# Side-chain requirements of a minibinder against a DUF2750 domain-containing protein

The target is a DUF2750 domain-containing protein.

Target sequence: MSKRENTEKLNETLSWLKKRRNIVKALLDGETVEFFDDEGYHVCFASIESDELMKTLHHYRSVSVVQPVNAANDLIWKALPDVRFIAMDFNKDWYGYKNSIHPEDFGWMLDDGKEHRIVPIPEEMFWLLPKFSENKWKKSLLVRPSNV

Starting minibinder sequence: GIDFDNLKVDIHYMKDKNGEESAGLQLVYKNSSVLAKVKNGSEVTVKMLDGDKEKTLTIRAKIDDDNIKVTIIDEDGKELKIDVPKKDVKEVPQ

Folding the sequences together gives this model.
Amino acid sequence: MSKRENTEKLNETLSWLKKRRNIVKALLDGETVEFFDDEGYHVCFASIESDELMKTLHHYRSVSVVQPVNAANDLIWKALPDVRFIAMDFNKDWYGYKNSIHPEDFGWMLDDGKEHRIVPIPEEMFWLLPKFSENKWKKSLLVRPSNV
Amino acid sequence: GIDFDNLKVDIHYMKDKNGEESAGLQLVYKNSSVLAKVKNGSEVTVKMLDGDKEKTLTIRAKIDDDNIKVTIIDEDGKELKIDVPKKDVKEVPQ
């Protein structure tokens, strides 16, 4: 991985953490939060069990917020024990990979190029994954946490 | 050969800064995926896995003003032809 590529991954992670913090803070402050994705926007349920915070919400007034990093990933990682990396293609399909990957023009390829094996992630599991628009698909790389 | 009923084909439109048109394809077959970029009027050969067996596909693309025409040919010479309007496919940003 190049120094530039590693810095981009770290900045993406930082961006996800900041967005999650902002959603949680908005909910604690009793503010209305909305989620925007490529299907439109969804009004937040600001009253959703005020401090029990695993729910995904959006902030309409000030920020469109993408799903928190790894909020739902434990269940998907447990369901896919051999998967080390998960990423979304340009067409918004998600796949799991055993080895490291890099983005190409419209999808992800294995860094070593030796295997074409993938684990298709069924649409029924997409709710366990962060939301990305088509133009942000290259930012969608998820790495299996060491504790799962 | 490849069982075309189990082959998922996603087609994208690509146009470089010189105006050269290409079809971008993602093929998914069982637990195998391959990406291919095929210039207008050209063909490429790709390899896919079927279990532990490696199988070869040939992909041809012809792109006119309104349509993208893709032909996928397996090792047995069976053809899968796909003809889609350009307006129905997403263009990959350069």
């Amino acid at each position: 991985m190049s120094k530039r590529e590693n810095t981009e991954k770290l900045n993406e992670t930082l961006s996800w953490l900041k967005k999650r913090r902002n959603i949680v803070k908005a909910l604690l402050d009793g503010e209305t939060v909305e989620f925007f994705d490529d299907e439109g926007y969804h009004v937040c349920f600001a009253s959703i069990e005020s401090d029990e915070l695993m729910k995904t919400l959006h902030h309409y007034r000030s920020v469109s917020v993408v799903q928190p990093v790894n909020a739902a990933n434990d269940l998907i990682w447990k369901a896919l024990p051999d998967v080390r990396f998960i990423a979304m293609d340009f067409n918004k399909d998600w796949y799991g990979y055993k080895n490291s990957i890099h983005p190409e023009d419209f999808g992800w390829m294995l860094d070593d190029g030796k295997e074409h094996r993938i684990v298709p992630i069924p649409e029924e599991m997409f709710w366990l994954l962060p939301k990305f628009s088509e133009n942000k698909w290259k930012k969608s790389l998820l790495v299996r946490p060491s504790n799962v | 050969g490849i069982d075309f009923d189990n082959l998922k084909v996603d087609i994208h439109y690509m146009k470089d800064k010189n105006g050269e048109e290409s079809a971008g394809l993602q093929l998914v077959y069982k637990n195998s995926s391959v990406l291919a970029k095929v210039k207008n009027g050209s063909e490429v050969t790709v390899k896919m896995l079927d279990g532990d067996k490696e199988k070869t596909l040939t992909i041809r693309a012809k792109i006119d003003d309104d349509n993208i025409k893709v032909t996928i040919i397996d090792e047995d010479g069976k053809e899968l032809k796909i003809d889609v309007p350009k307006k129905d496919v997403k263009e990959v940003p350069q």

All structures and outcomes described here are computed predictions, and none has been checked by experiment.

## 1. D10Q+G24F+L35S+K90N

With the starting sequence as the reference, D10Q+G24F+L35S+K90N is strongly disfavored by the calculation. In the reference, binder Asp10 hydrogen-bonds to target Asn91, binder Leu35 covers target Phe106, Gly107 and Met109, and binder Lys90 forms a salt bridge with target Glu134. The edits remove hydrophobic surface and a charge pair, and add a large ring where glycine grazes target Phe106. Any of these could contribute, but the new complex cannot be modelled reliably.

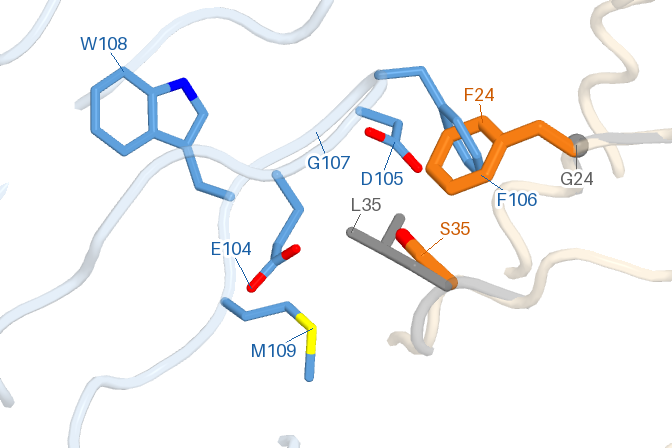
L35S and G24F laid onto the reference pose near target Phe106, Gly107 and Met109, with old side chains gray, new ones orange and target residues blue. Here and below, any dashes link polar atoms that lie close in one sampled model; some don't hold up in repeat predictions, and the text doesn't count them.

## 2. G24A+Q26K+L49A+E91N

The predicted effect of G24A+Q26K+L49A+E91N is negative. Binder Lys26 replaces a hydrogen bond to target Asp89 with a salt bridge, and binder Ala24 reaches target Phe106. However, binder His12 and Met14 lose contact with that ring, Ala49 no longer reaches target Arg117, and a backbone hydrogen bond to target His116 disappears. These losses may outweigh the gains, although no single edit can be blamed.

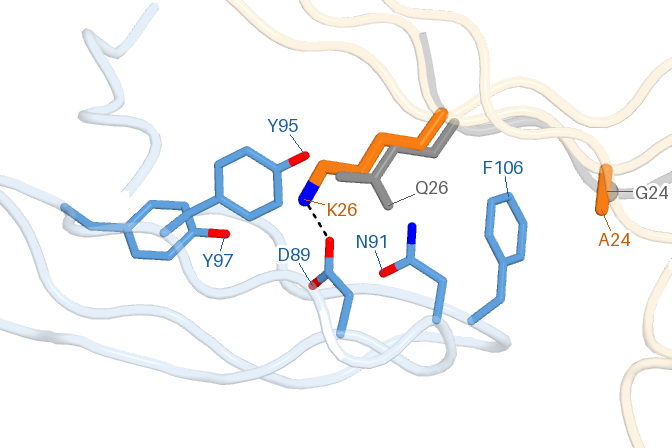
Q26K and G24A with target Asp89, Tyr95 and Phe106.

## 3. N31D+V34L+L49A+E91R

N31D+V34L+L49A+E91R has a large negative predicted effect. In the reference, the binder's loop residue Asn31 pairs its backbone with target Ile118, and Leu49 rests against target Arg117; the other two edited residues are peripheral. The design has no dependable placement on the target, so the cause is unresolved.

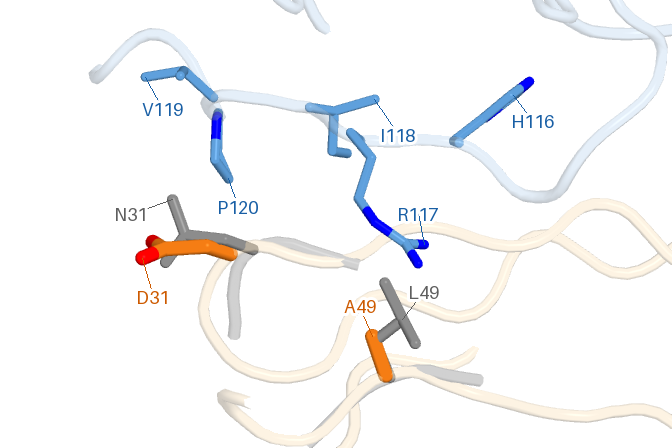
N31D and L49A beside the target segment from His116 to Pro120.

## 4. H12F+N31S+V34E+P93E

The calculation disfavors H12F+N31S+V34E+P93E. Binder His12, on the first strand, contacts target Phe90 and Phe106 in the reference, and binder Pro93 also meets Phe90. A charged glutamate may suit this aromatic surface less well than proline, but the new arrangement is too uncertain to confirm this, and the edits are not separated.

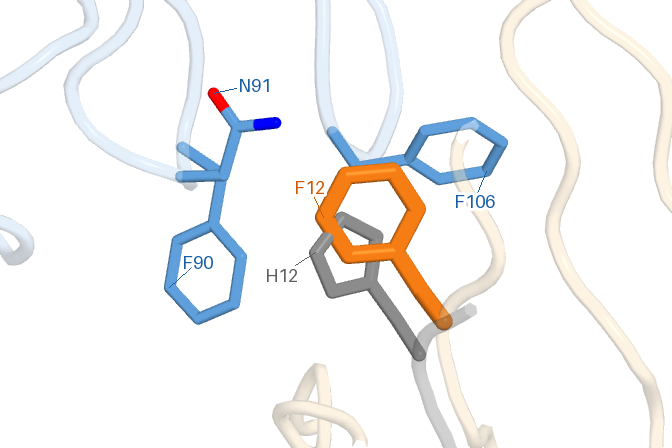
H12F with target Phe90, Asn91 and Phe106.

## 5. Q26I

On its own, Q26I is strongly disfavored. Gln26, on the binder's second strand, donates a hydrogen bond to target Asp89, which isoleucine cannot do. No reliable complex emerges, but a plausible reading is that covering the carboxylate without supplying another polar partner is costly.

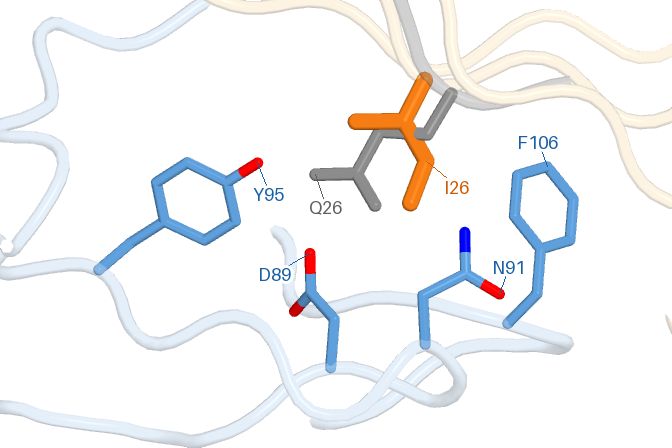
Q26I near target Asp89, Asn91, Tyr95 and Phe106.

## 6. Q26W

For Q26W, the predicted effect is strongly negative. The binder amide that bonds to target Asp89 gives way to a bulky indole, and the binder's position becomes uncertain. As with isoleucine, loss of the polar contact is a likely cause, perhaps compounded here by crowding.

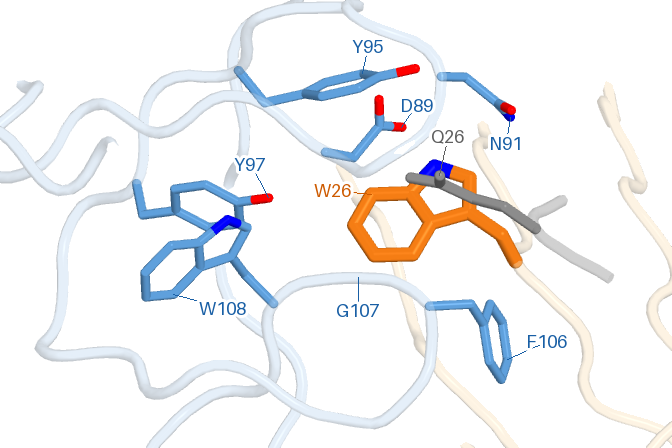
Q26W among target Asp89, Tyr95, Tyr97, Phe106 and Trp108.

## 7. S33K

S33K is strongly favored by the calculation, and this design becomes the reference. Ser33, on the binder's third strand, touches target Ile118 and pairs its backbone with target His116. Lysine keeps both contacts and reaches further into the target, lying along Tyr95, forming a salt bridge with Asp89, and donating hydrogen bonds to Tyr97 and the Trp108 backbone. Binder Asn31 also gains contact with target Pro120.

The site appears to use both parts of lysine: the methylene chain fits against nonpolar surfaces, while the ammonium group meets a negative charge and neighboring acceptors.

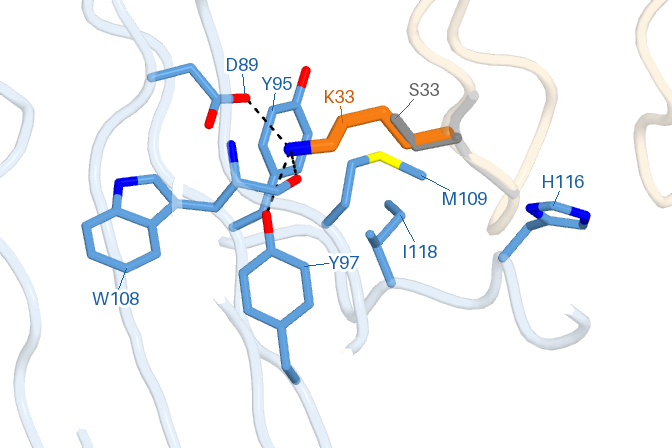
S33K with target Asp89, Tyr95, Tyr97, Trp108 and Ile118.

## 8. L49F

L49F is essentially neutral in the calculation and is not retained. On the binder's fourth strand, Leu49 contacts target His116 and Arg117, whereas phenylalanine contacts only His116. The backbone hydrogen bond between binder Lys33 and target His116 also lapses, suggesting that neither lost contact is essential here.

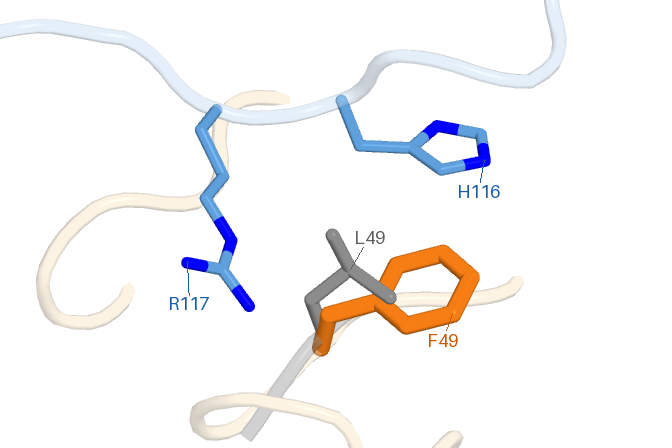
L49F beside target His116 and Arg117.

## 9. K33Q

A large negative effect is predicted for K33Q. Binder Gln33 still touches target Ile118 and hydrogen-bonds to the target's Trp108 backbone and His116, but the interactions with target Asp89, Tyr95 and Tyr97 are gone. A neutral amide thus reproduces only part of the network, which points to lysine's charge and reach as the useful properties.

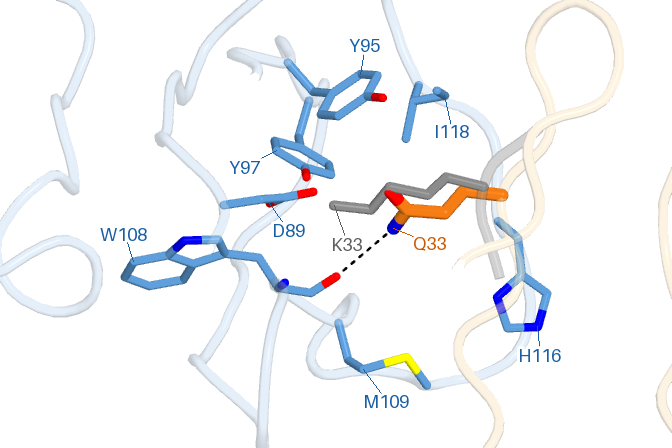
K33Q with target Asp89, Tyr97, Trp108 and His116.

## 10. K30D

The calculation is largely indifferent to K30D, and the reference stands. Either residue at this binder loop position only brushes target Ile118 and Pro120. Reversing the charge probably matters little because the side chain lies at the margin of the interface.

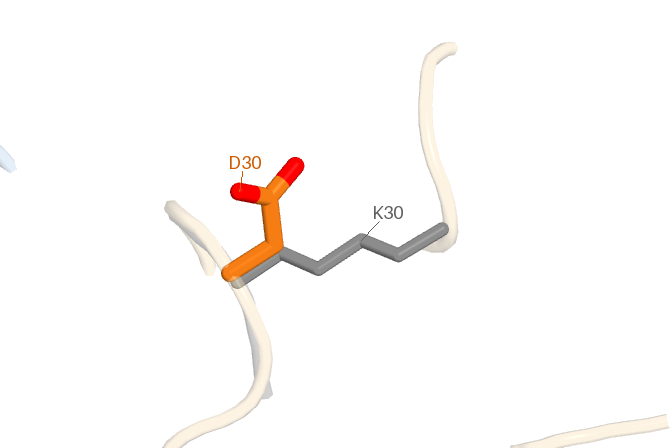
K30D on the binder, with no target residue near enough to be drawn.

## 11. G1S+H12F+Q26I+L49Y

The predicted effect of G1S+H12F+Q26I+L49Y is positive, and all four edits join S33K in the reference. Binder Phe12 keeps the contacts with target Phe90 and Phe106 and adds Asn91. Binder Ile26 gives up the hydrogen bond to target Asp89 but lies against both Asp89 and Phe106. Binder Tyr49 meets target His116, while Ser1 makes no persistent contact. Elsewhere, binder Asn31 gains a hydrogen bond to the target Ile118 backbone.

Q26I, strongly disfavored alone in the starting sequence, is now accommodated. Binder Lys33 may supply the polar partner that target Asp89 needs, freeing position 26 for hydrophobic packing. The accompanying edits could also be responsible, and the gain belongs to the set.

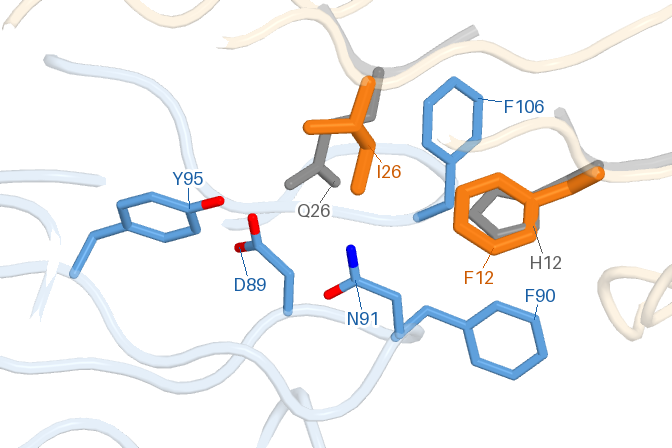
H12F and Q26I with target Asp89, Phe90, Asn91 and Phe106.

## 12. L35P

The calculation strongly disfavors L35P. Binder Leu35 spans target Glu104, Phe106, Gly107 and Met109, of which proline retains only Phe106. Proline also lacks a backbone amide hydrogen and fits poorly in most strands, so distortion of the binder's third strand may add to the lost packing.

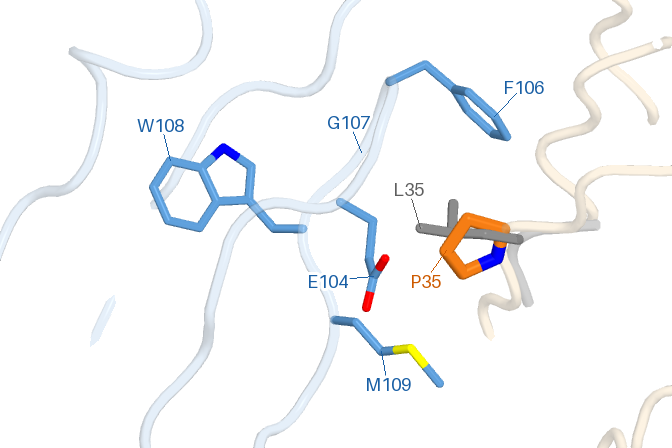
L35P against target Glu104, Phe106, Gly107 and Met109.

## 13. I26F+K33R+Y49L+K90L

Together, I26F+K33R+Y49L+K90L have a strongly negative predicted effect. Both binder residues next to target Asp89 grow larger, the ring against target His116 is replaced, and leucine cannot maintain the salt bridge to target Glu134. Crowding and the lost charge pair are reasonable suspects, but there is no trustworthy model of the new contacts.

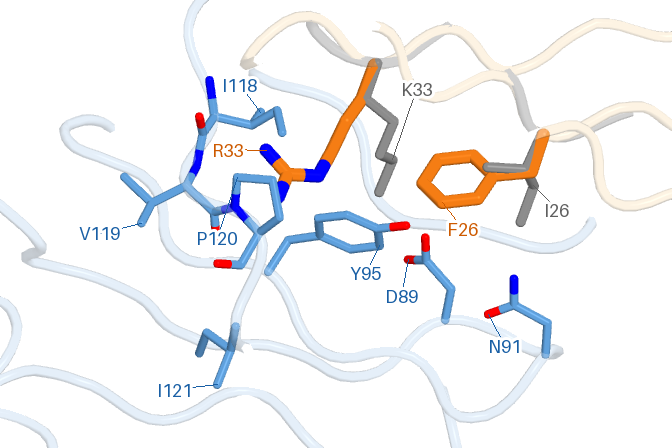
K33R and I26F laid onto the reference pose near target Asp89, Asn91, Tyr95 and Ile118.

## 14. L25V

L25V leaves the prediction about the same and is not carried forward. Leucine and valine at this position on the binder's second strand both make only glancing contact with target Phe106. The smaller hydrophobic residue, itself well suited to a strand, apparently disturbs little.

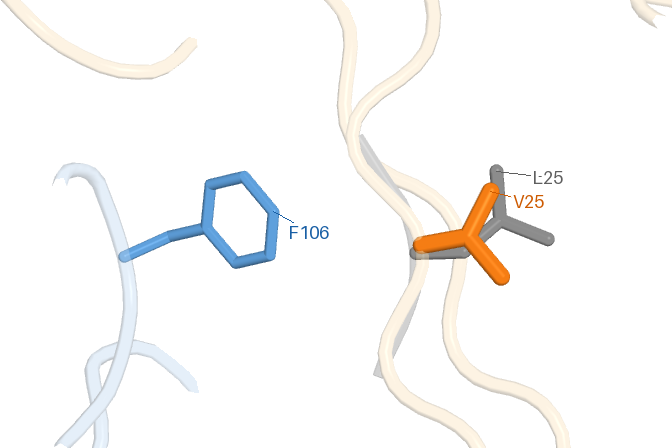
L25V near target Phe106.

## 15. K33L

K33L is heavily disfavored by the calculation. Leucine offers nonpolar surface, but cannot replace the bonds from binder Lys33 to target Asp89, Tyr97 and Trp108. Although the resulting geometry is uncertain, the outcome suggests that hydrophobic contact alone does not satisfy this site.

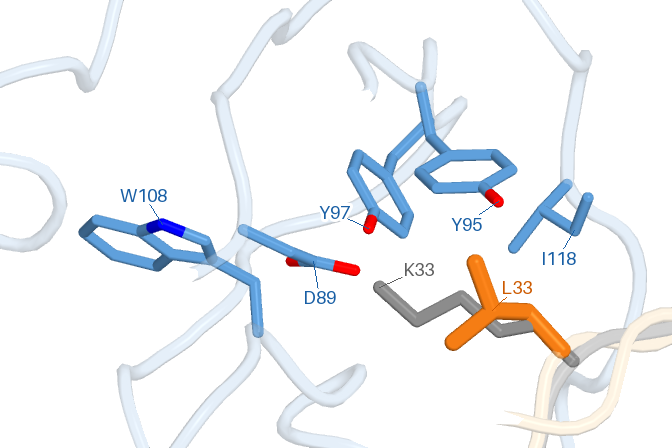
K33L laid onto the reference pose among target Asp89, Tyr95, Tyr97, Trp108 and Ile118.

## 16. V28R

With V28R, the predicted effect is negative. Arginine on the binder's second strand touches target Tyr95, as valine does, but forms no salt bridge with nearby target Asp93. Binder Asn31 loses its added hydrogen bond to target Ile118, while binder Asp10 and Ile26 gain packing against target Asn91. The contacts give no clear explanation, though an unpaired charge may carry a cost.

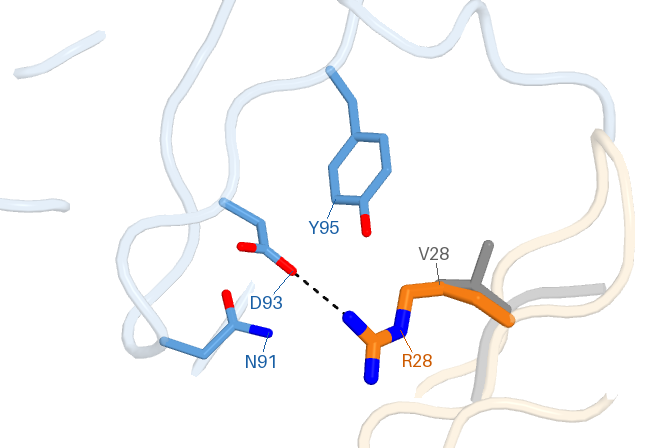
V28R with target Asn91, Asp93 and Tyr95.

## 17. D5K+V28L+K33R+Y49F

The design carrying D5K+V28L+K33R+Y49F is disfavored. Binder Arg33 preserves the salt bridge to target Asp89 and most of lysine's other contacts, but not the hydrogen bond to target Tyr97. Binder Leu28 and Phe49 keep their predecessors' partners, and position 5 stays out of steady contact. The broad guanidinium group may fit less precisely than an ammonium group, although the edit is not isolated and contacts from binder Asn31 and Leu35 are also lost.

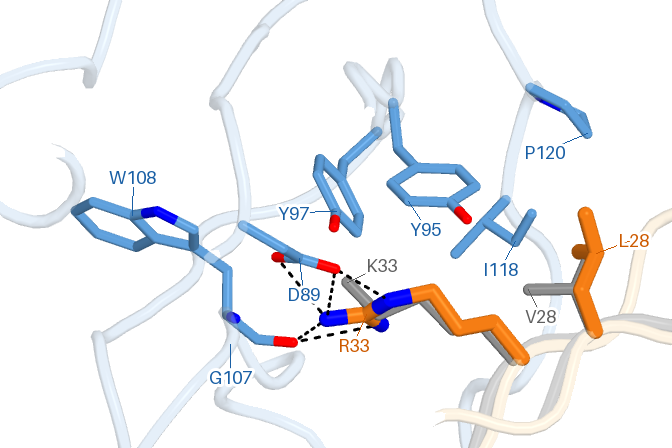
K33R and V28L with target Asp89, Tyr95, Tyr97 and Trp108.

## 18. V28L+K33G+Y49L+K55E

The predicted effect of V28L+K33G+Y49L+K55E is large and negative. Glycine removes the whole binder side chain that engages target Asp89, Tyr95, Tyr97 and Trp108, and may loosen the strand. The single edits at position 33 make this the likeliest cause, but the complex is poorly defined and the other edits may contribute.

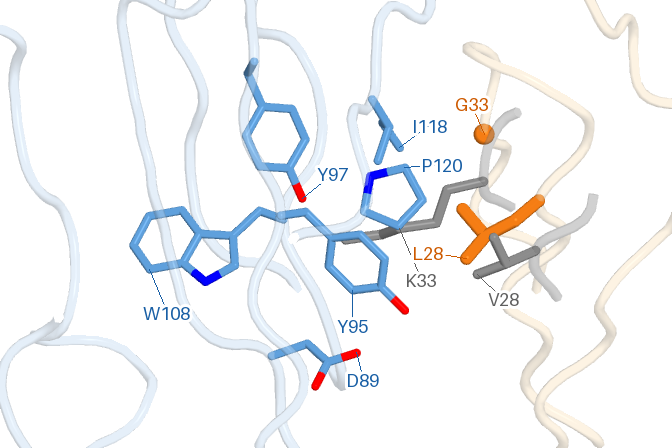
K33G and V28L near target Asp89, Tyr95, Tyr97 and Ile118.

## The final design and the preferences of the target

Design 11 is the best overall. It carries G1S+H12F+Q26I+S33K+L49Y, is strongly favored over the starting sequence, and has a confidently predicted interface.

Final sequence: SIDFDNLKVDIFYMKDKNGEESAGLILVYKNSKVLAKVKNGSEVTVKMYDGDKEKTLTIRAKIDDDNIKVTIIDEDGKELKIDVPKKDVKEVPQ

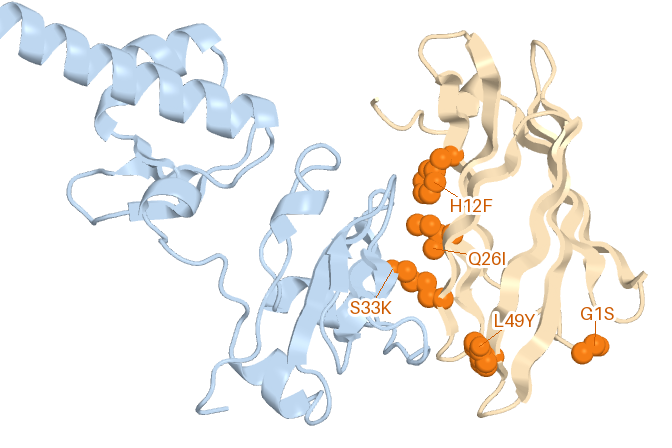
The final complex, with the target pale blue, the binder pale orange and side chains that differ from the start as orange spheres.

Above all, the predictions favor lysine at binder position 33, where a long chain passes target Tyr95 and Ile118 and places a positive charge among Asp89, Tyr97 and the Trp108 backbone. Serine, glutamine and leucine fare far worse, and arginine appears only in disfavored combinations.

They also favor nonpolar coverage around target Phe90 and Phe106, provided by binder Phe12, Met14, Ile26, Leu35, Val92 and Pro93. Phe12 and Ile26 are supported only as part of a set, with Lys33 already present. At binder position 28, compact valine is preferred to arginine against target Tyr95. Around this center, binder Asn31 bonds to the target Ile118 backbone, and binder Lys8, Asp52 and Lys90 pair with target Asp93, Arg117 and Glu134, respectively, though none of these is tested alone. Binder positions 25, 30 and 49 tolerate the single edits tried.

The predictions argue against replacing Lys33, putting proline in place of Leu35, or making binder position 26 hydrophobic while target Asp89 has no other polar partner from the binder.